The target is a putative PIN family toxin component of a toxin-antitoxin system, and the binder is a nanobody.

Target sequence: MIRAVIDTNIIISGLFWRGLPKQVFEAVIEGRFVALTSQALLDELYDALNQNKFAANFAAIEMTADRFMNRYGTIVEQVESSEVPFDVIRDPKDRAVLGCAIGGNADCIVSGDKDLLVLKSYEGIPILTAAQFLQRLEET

Starting nanobody: QVQLVESGGGLVQAEGSLRLSCLVSGDGFSTYPIGWYRQAPGKQREFVARIRDEEHIIYADSVRGRFTISKDNSKKTLYLQMGSLQPEDTAVYYCRLIPRDSYWGQGTQVTVSS

Computed backbone of the complex, before any changes:
Amino acid sequence: MIRAVIDTNIIISGLFWRGLPKQVFEAVIEGRFVALTSQALLDELYDALNQNKFAANFAAIEMTADRFMNRYGTIVEQVESSEVPFDVIRDPKDRAVLGCAIGGNADCIVSGDKDLLVLKSYEGIPILTAAQFLQRLEET
Amino acid sequence: QVQLVESGGGLVQAEGSLRLSCLVSGDGFSTYPIGWYRQAPGKQREFVARIRDEEHIIYADSVRGRFTISKDNSKKTLYLQMGSLQPEDTAVYYCRLIPRDSYWGQGTQVTVSS
Repeated sequence: MIRAVIDTNIIISGLFWRGLPKQVFEAVIEGRFVALTSQALLDELYDALNQNKFAANFAAIEMTADRFMNRYGTIVEQVESSEVPFDVIRDPKDRAVLGCAIGGNADCIVSGDKDLLVLKSYEGIPILTAAQFLQRLEET
Repeated sequence: QVQLVESGGGLVQAEGSLRLSCLVSGDGFSTYPIGWYRQAPGKQREFVARIRDEEHIIYADSVRGRFTISKDNSKKTLYLQMGSLQPEDTAVYYCRLIPRDSYWGQGTQVTVSS
């Protein structure tokens, strides 16, 4: 079964809006692959979901950030993250994605972030768009 | 604290084979991914292979099909079986227990002559 790290913005986009991120999010919920996370990524997701700008989105789906995180936490596999040097990528949130993937020995990373995507891979771990990842899931 | 000791390097002719070992003392060998890296003179250290268990193995493209990573949890030993060696494989080889990022061994030299 594929083991993948999903960038926080894909999870947020998939939770609230239609599109390819939604299909990735649904694949997590359906258990079609193992979604890896770390404490740093869970903290980032929680902090992002608690921003006031998502209050209407949560109301529309009759959910709260706390309830979502409790359910999401039971579905994903938490791993200990590896440190990634700042000269690999400057954004600490992007380093947290890479560190989770290395620490969990992920098969791939799924992201829409250009700074991650330009790397193409990191220490043997390919970095895929949502479209590329969904194609890989269909091939397995 | 964790200590890593690489061994098994040496001089070998092209198309030859070597088996590297990495003995790990300390906690985490069975729990965390562990891998091989290499550094040729004047180059940056590069990833070679990583294993968490027999179903979770990743190779660099340059070594896939030629190298085999394995480990023995009872001996706390990581192995790298290197076949079809080429001069470009000449490097100091290091093992690394992930995410124990500060712990590198002293390395073992592999030299492949043409």

The target's site spans loop residues Glu80 to Glu83, Asn105 to Asp107, Glu123 and Gly124, helical Ile102 to Gly104, and strand residues Arg3 and Ile125. Numbering is sequential along each chain, without an antibody scheme. All structures and outcomes are computed, and none has been checked by experiment. Each variant mutates the baseline, the best nanobody so far.

## Variant 1

Problem: What does Tyr32→Ile do in CDR1?

Solution: The calculation is indifferent, so the baseline stays. Tyr32 hydrogen-bonds to and rests against the target's Glu80, whereas isoleucine makes no lasting contact. The tyrosine's interaction seems dispensable.

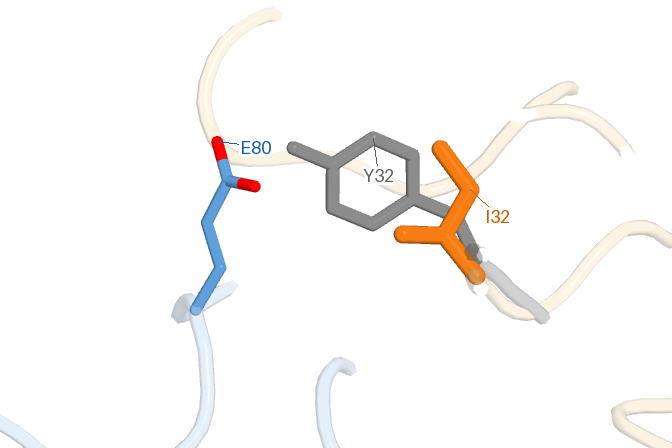
Tyr32→Ile near Glu80, with the old side chain gray, the new one orange and target residues blue. Each close-up shows one of several predicted models, with close polar atoms joined by dashes; the text goes by what most predictions agree on, which may be fewer bonds.

## Variant 2

Problem: How does Pro33→Met in CDR1 fare?

Solution: It is expected to hurt and is dropped. Pro33 lies against the target's Asn105; with methionine, the model cannot place the nanobody reliably. A compact, rigid ring may suit this spot better than a long, flexible chain.

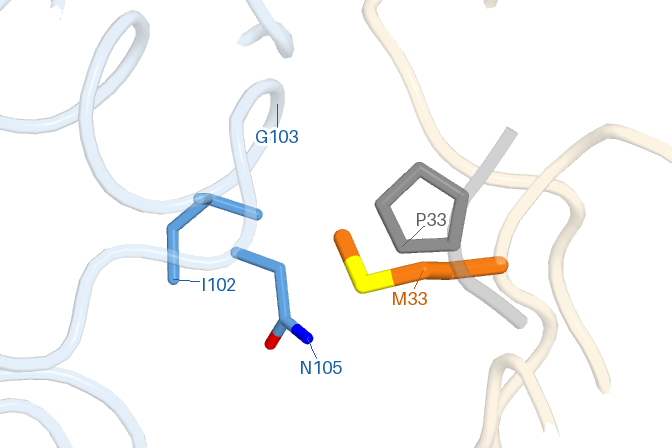
Pro33→Met with the target's Ile102, Gly103 and Asn105.

## Variant 3

Problem: What follows from His56→Asn/Asp101→Arg, in CDR2 and CDR3?

Solution: The pair is strongly favored by the calculation and becomes the baseline. His56 touches the target's Arg3 and hydrogen-bonds through its backbone to Asn105. Asn56 keeps that bond, and its amide adds bonds to Asn105's side chain and backbone. The binder's Arg52 also settles against Arg3 and Asn105.

Asp101 hydrogen-bonds to the target's Ser82 and Glu83 backbone, but sits near Glu83's negative charge. Arginine removes that repulsion, though it has no stable contact yet. Either mutation, or both, could explain the gain.

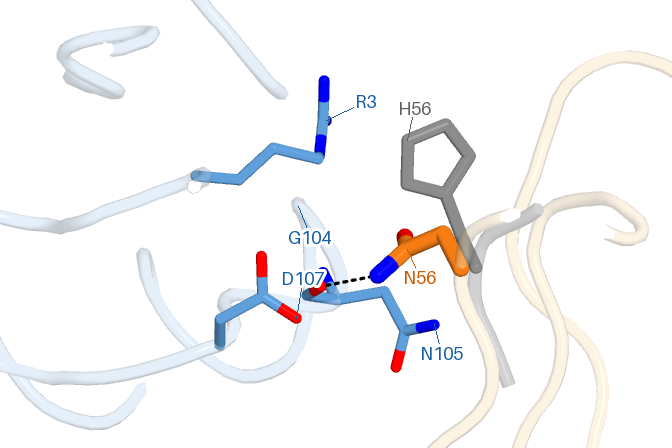
His56→Asn with the target's Arg3, Gly104, Asn105 and Asp107.

## Variant 4

Problem: What is the effect of Arg50→Ser in CDR2?

Solution: Binding is far less likely, by the model, and Arg50 stays. It hydrogen-bonds to the target's Asn105 and Glu123 backbone and forms a salt bridge with Glu123. Serine, short and uncharged, presumably cannot span these partners, and no dependable complex emerges.

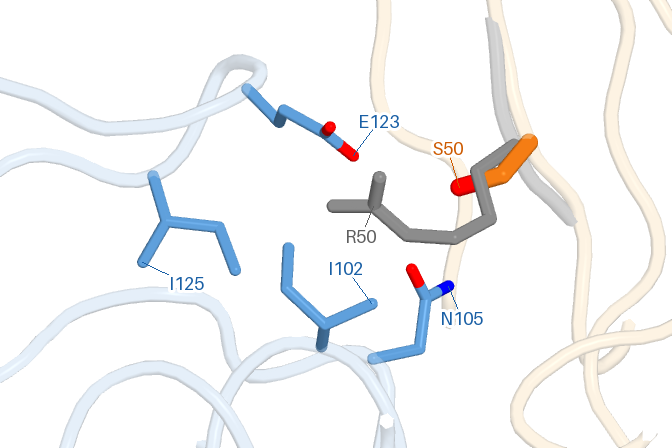
Arg50→Ser overlaid on the baseline pose, with the target's Ile102, Asn105, Glu123 and Ile125.

## Variant 5

Problem: How does Pro99→Ser in CDR3 compare?

Solution: It is expected to enhance affinity and is carried forward. Pro99 only grazes the target's Glu80 to Ser82, while Ser99 hydrogen-bonds to Ser82 through its backbone. Replacing proline frees a backbone NH and loosens the loop, which may allow this bond.

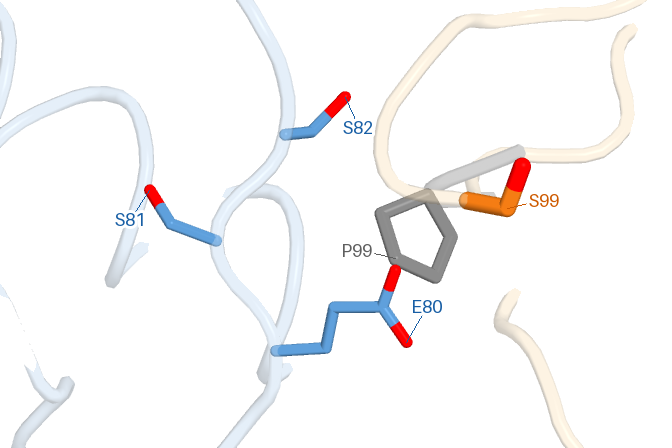
Pro99→Ser with the target's Glu80, Ser81 and Ser82.

## Variant 6

Problem: What happens with Asn56→His/Ile58→Ala in CDR2?

Solution: The calculation strongly disfavors the pair, which is discarded. Histidine retains the backbone bond to the target's Asn105 and touches Arg3, but loses the amide's hydrogen bonds. Alanine gives up Ile58's packing against the target's Gly124. The two losses cannot be weighed separately.

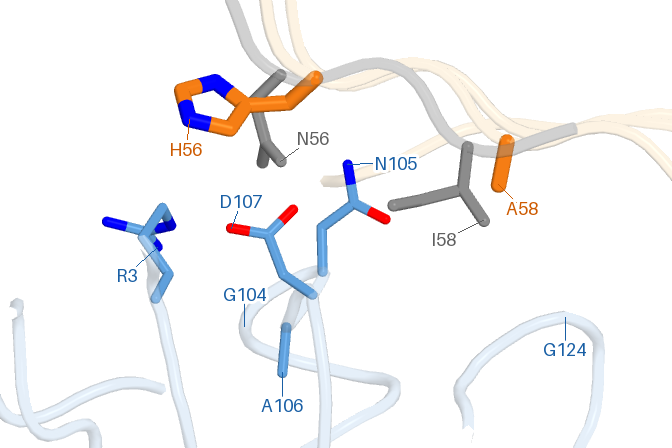
Asn56→His/Ile58→Ala with the target's Arg3, Asn105, Asp107 and Gly124.

## Variant 7

Problem: How does Pro33→Glu/Arg100→Tyr, in CDR1 and CDR3, fare?

Solution: It is expected to hurt badly and is set aside. The binding arrangement becomes uncertain. In the baseline, Pro33 meets the target's Asn105, while Arg100 forms a salt bridge with Glu80 and bonds through its backbone to Glu80 and Glu83. Trading positive charge for negative may suit this acidic site poorly, though losing proline could also matter.

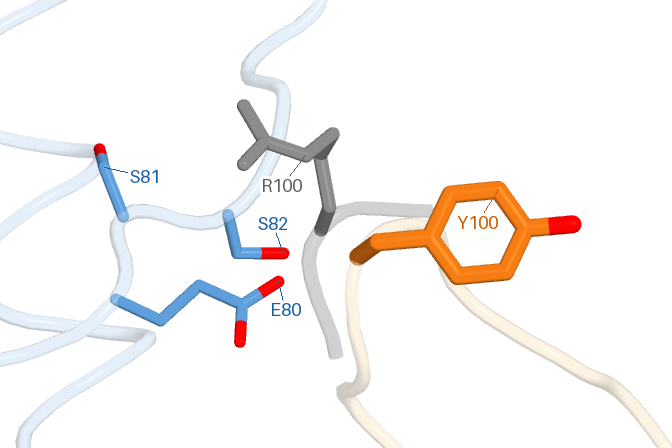
Arg100→Tyr overlaid on the baseline pose, with the target's Glu80, Ser81 and Ser82.

## Variant 8

Problem: What does Ser99→Met do in CDR3?

Solution: Predicted affinity is essentially unchanged, and serine stays. Methionine makes the same backbone hydrogen bond to the target's Ser82, suggesting that the earlier gain comes from removing proline rather than adding a hydroxyl.

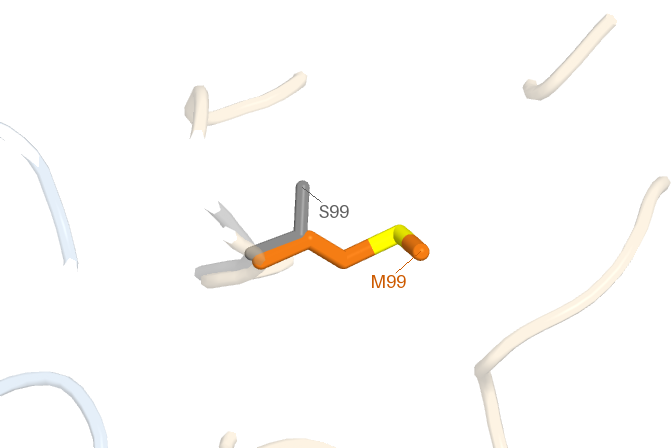
Ser99→Met, with no target residue close enough to draw.

## Variant 9

Problem: What follows from Arg52→Asp/Ser102→Met, in CDR2 and CDR3?

Solution: This variant is much less likely to bind, by the model, and is not kept. Arg52 lies against the target's Arg3 and Asn105 despite sharing Arg3's charge, and Ser102 brushes the target's Ser82. Aspartate would relieve the repulsion but might sacrifice packing, while methionine adds bulk. With no reliable placement, the cause remains open.

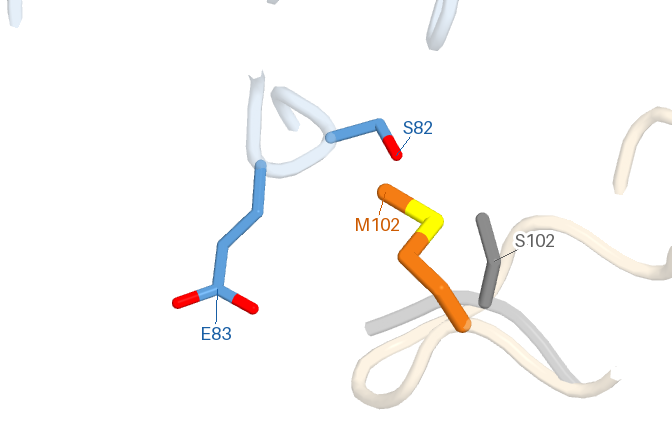
Ser102→Met overlaid on the baseline pose, with the target's Ser82 and Glu83.

## Variant 10

Problem: What is the effect of Ile57→Pro in CDR2?

Solution: A large reduction in affinity is expected, so Ile57 stays. It only skims the target's Asn105, yet with proline the binder's Pro33 and Arg50 stop packing against Asn105, and Arg52 against Arg3. Proline probably distorts the backbone supporting these contacts.

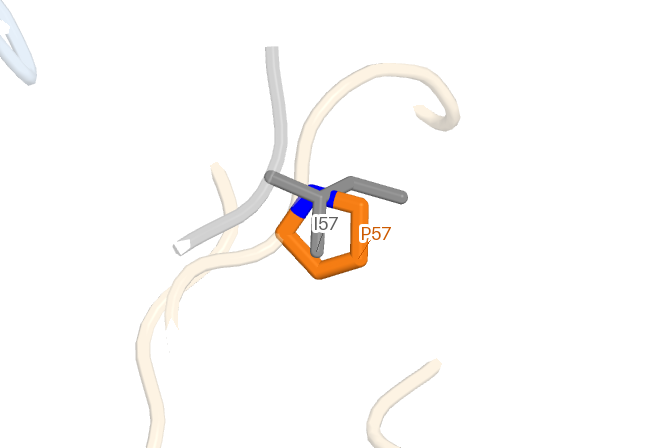
Ile57→Pro, with no target residue close enough to draw.

## Variant 11

Problem: How does Ile58→Pro in CDR2 compare?

Solution: It is heavily disfavored by the calculation and dropped. Proline still touches the target's Gly124, and the binder's Asn56 gains a hydrogen bond to Asp107. However, Pro33, Arg50 and Arg52 lose the same packing as in the previous variant, again suggesting backbone distortion.

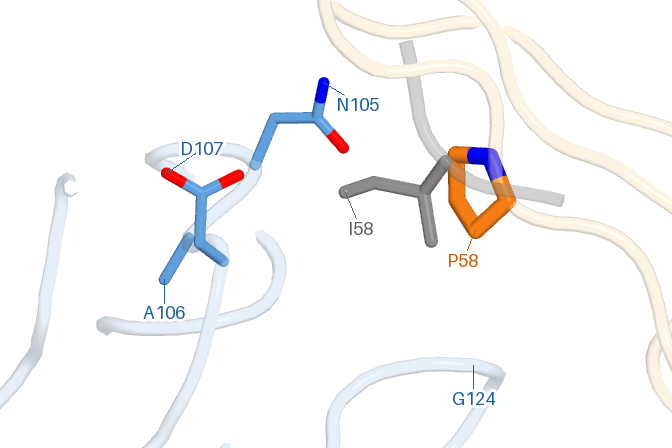
Ile58→Pro with the target's Asn105, Ala106, Asp107 and Gly124.

## Variant 12

Problem: What happens with Tyr32→Arg in CDR1?

Solution: It is expected to help and becomes the baseline. A salt bridge to the target's Glu80 replaces tyrosine's hydrogen bond and packing, and the binder's Arg96 gains a hydrogen bond to Ser82. Since isoleucine makes little difference here, positive charge probably supplies the benefit.

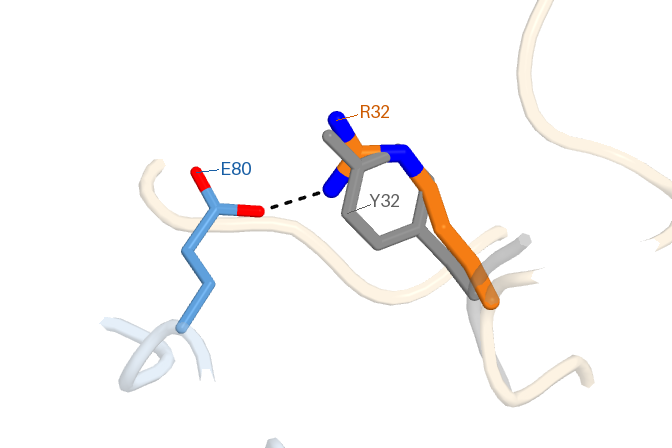
Tyr32→Arg with the target's Glu80.

## Variant 13

Problem: What does Ser102→Leu do in CDR3?

Solution: It is expected to reduce affinity sharply, so serine remains. Leucine, like serine, makes only glancing contact around the target's Ser82. However, the salt bridge that the binder's Arg101 now forms with Glu83 disappears. Hydrophobic bulk may displace this neighbor.

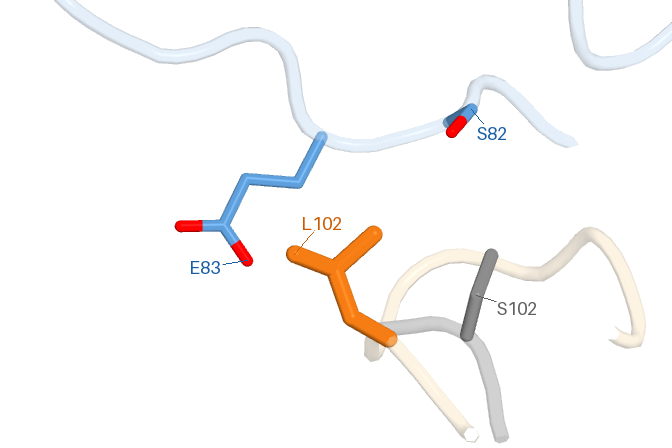
Ser102→Leu with the target's Ser82 and Glu83.

## Variant 14

Problem: How does Arg50→Phe/Asn56→Gly in CDR2 fare?

Solution: By the model, binding becomes far less likely, and the baseline stands. No trustworthy complex is found. Phenylalanine cannot reproduce Arg50's polar bonds to the target's Glu123 and Asn105, and glycine lacks the amide that engages Asn105. Either loss could be responsible.

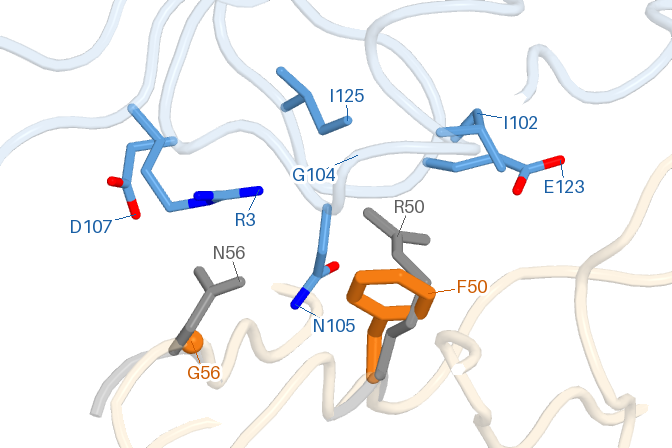
Arg50→Phe/Asn56→Gly overlaid on the baseline pose, with the target's Arg3, Asn105, Asp107 and Glu123.

## Variant 15

Problem: What follows from Arg32→Asn/Arg50→His, in CDR1 and CDR2?

Solution: The calculation disfavors it by a wide margin, and both arginines stay. The nanobody's placement is unresolved. Neutral asparagine and shorter, mostly uncharged histidine would presumably forfeit the salt bridges to the target's Glu80 and Glu123, though their separate effects are unknown.

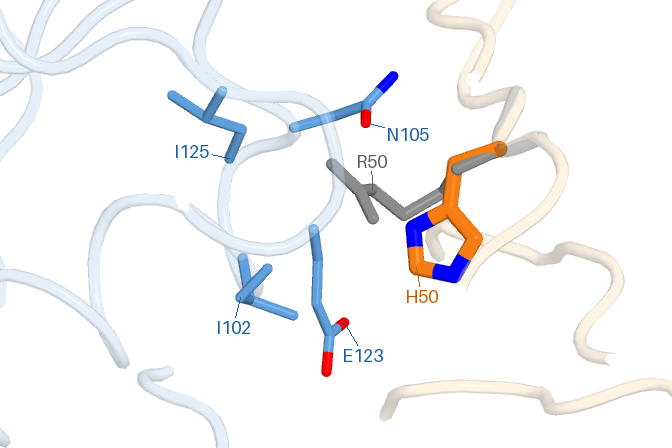
Arg50→His overlaid on the baseline pose, with the target's Ile102, Asn105, Glu123 and Ile125.

## What the target wants

The best design is variant 12, carrying Tyr32→Arg/His56→Asn/Pro99→Ser/Asp101→Arg. The calculation favors it strongly over the start and models its interface with confidence.

Final nanobody: QVQLVESGGGLVQAEGSLRLSCLVSGDGFSTRPIGWYRQAPGKQREFVARIRDEENIIYADSVRGRFTISKDNSKKTLYLQMGSLQPEDTAVYYCRLISRRSYWGQGTQVTVSS

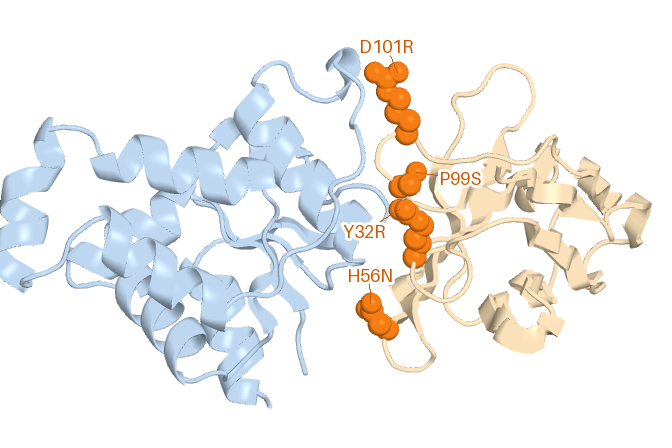
The final complex, with the target pale blue, the binder pale orange and side chains differing from the start as orange spheres.

The predictions favor arginines facing the target's glutamates: binder position 32 for Glu80, 101 for Glu83, and 50 and 96 for Glu123. Around the target's Asn105, they favor compact Pro33, long Arg50 and the amide of Asn56, although Asn56 and Arg101 are never changed alone. The binder's Tyr37 and Phe47 meet Glu123, Ile58 covers Gly124, and Ile98 rests against the target's Ile102.

Along the target's Ser82 and Glu83, the predictions favor backbone hydrogen bonds from binder positions 99 and 100, with either serine or methionine at 99 and a small serine at 102. They argue against proline at 57, 58 or 99, replacing Pro33 or Arg50, and hydrophobic bulk at binder position 102.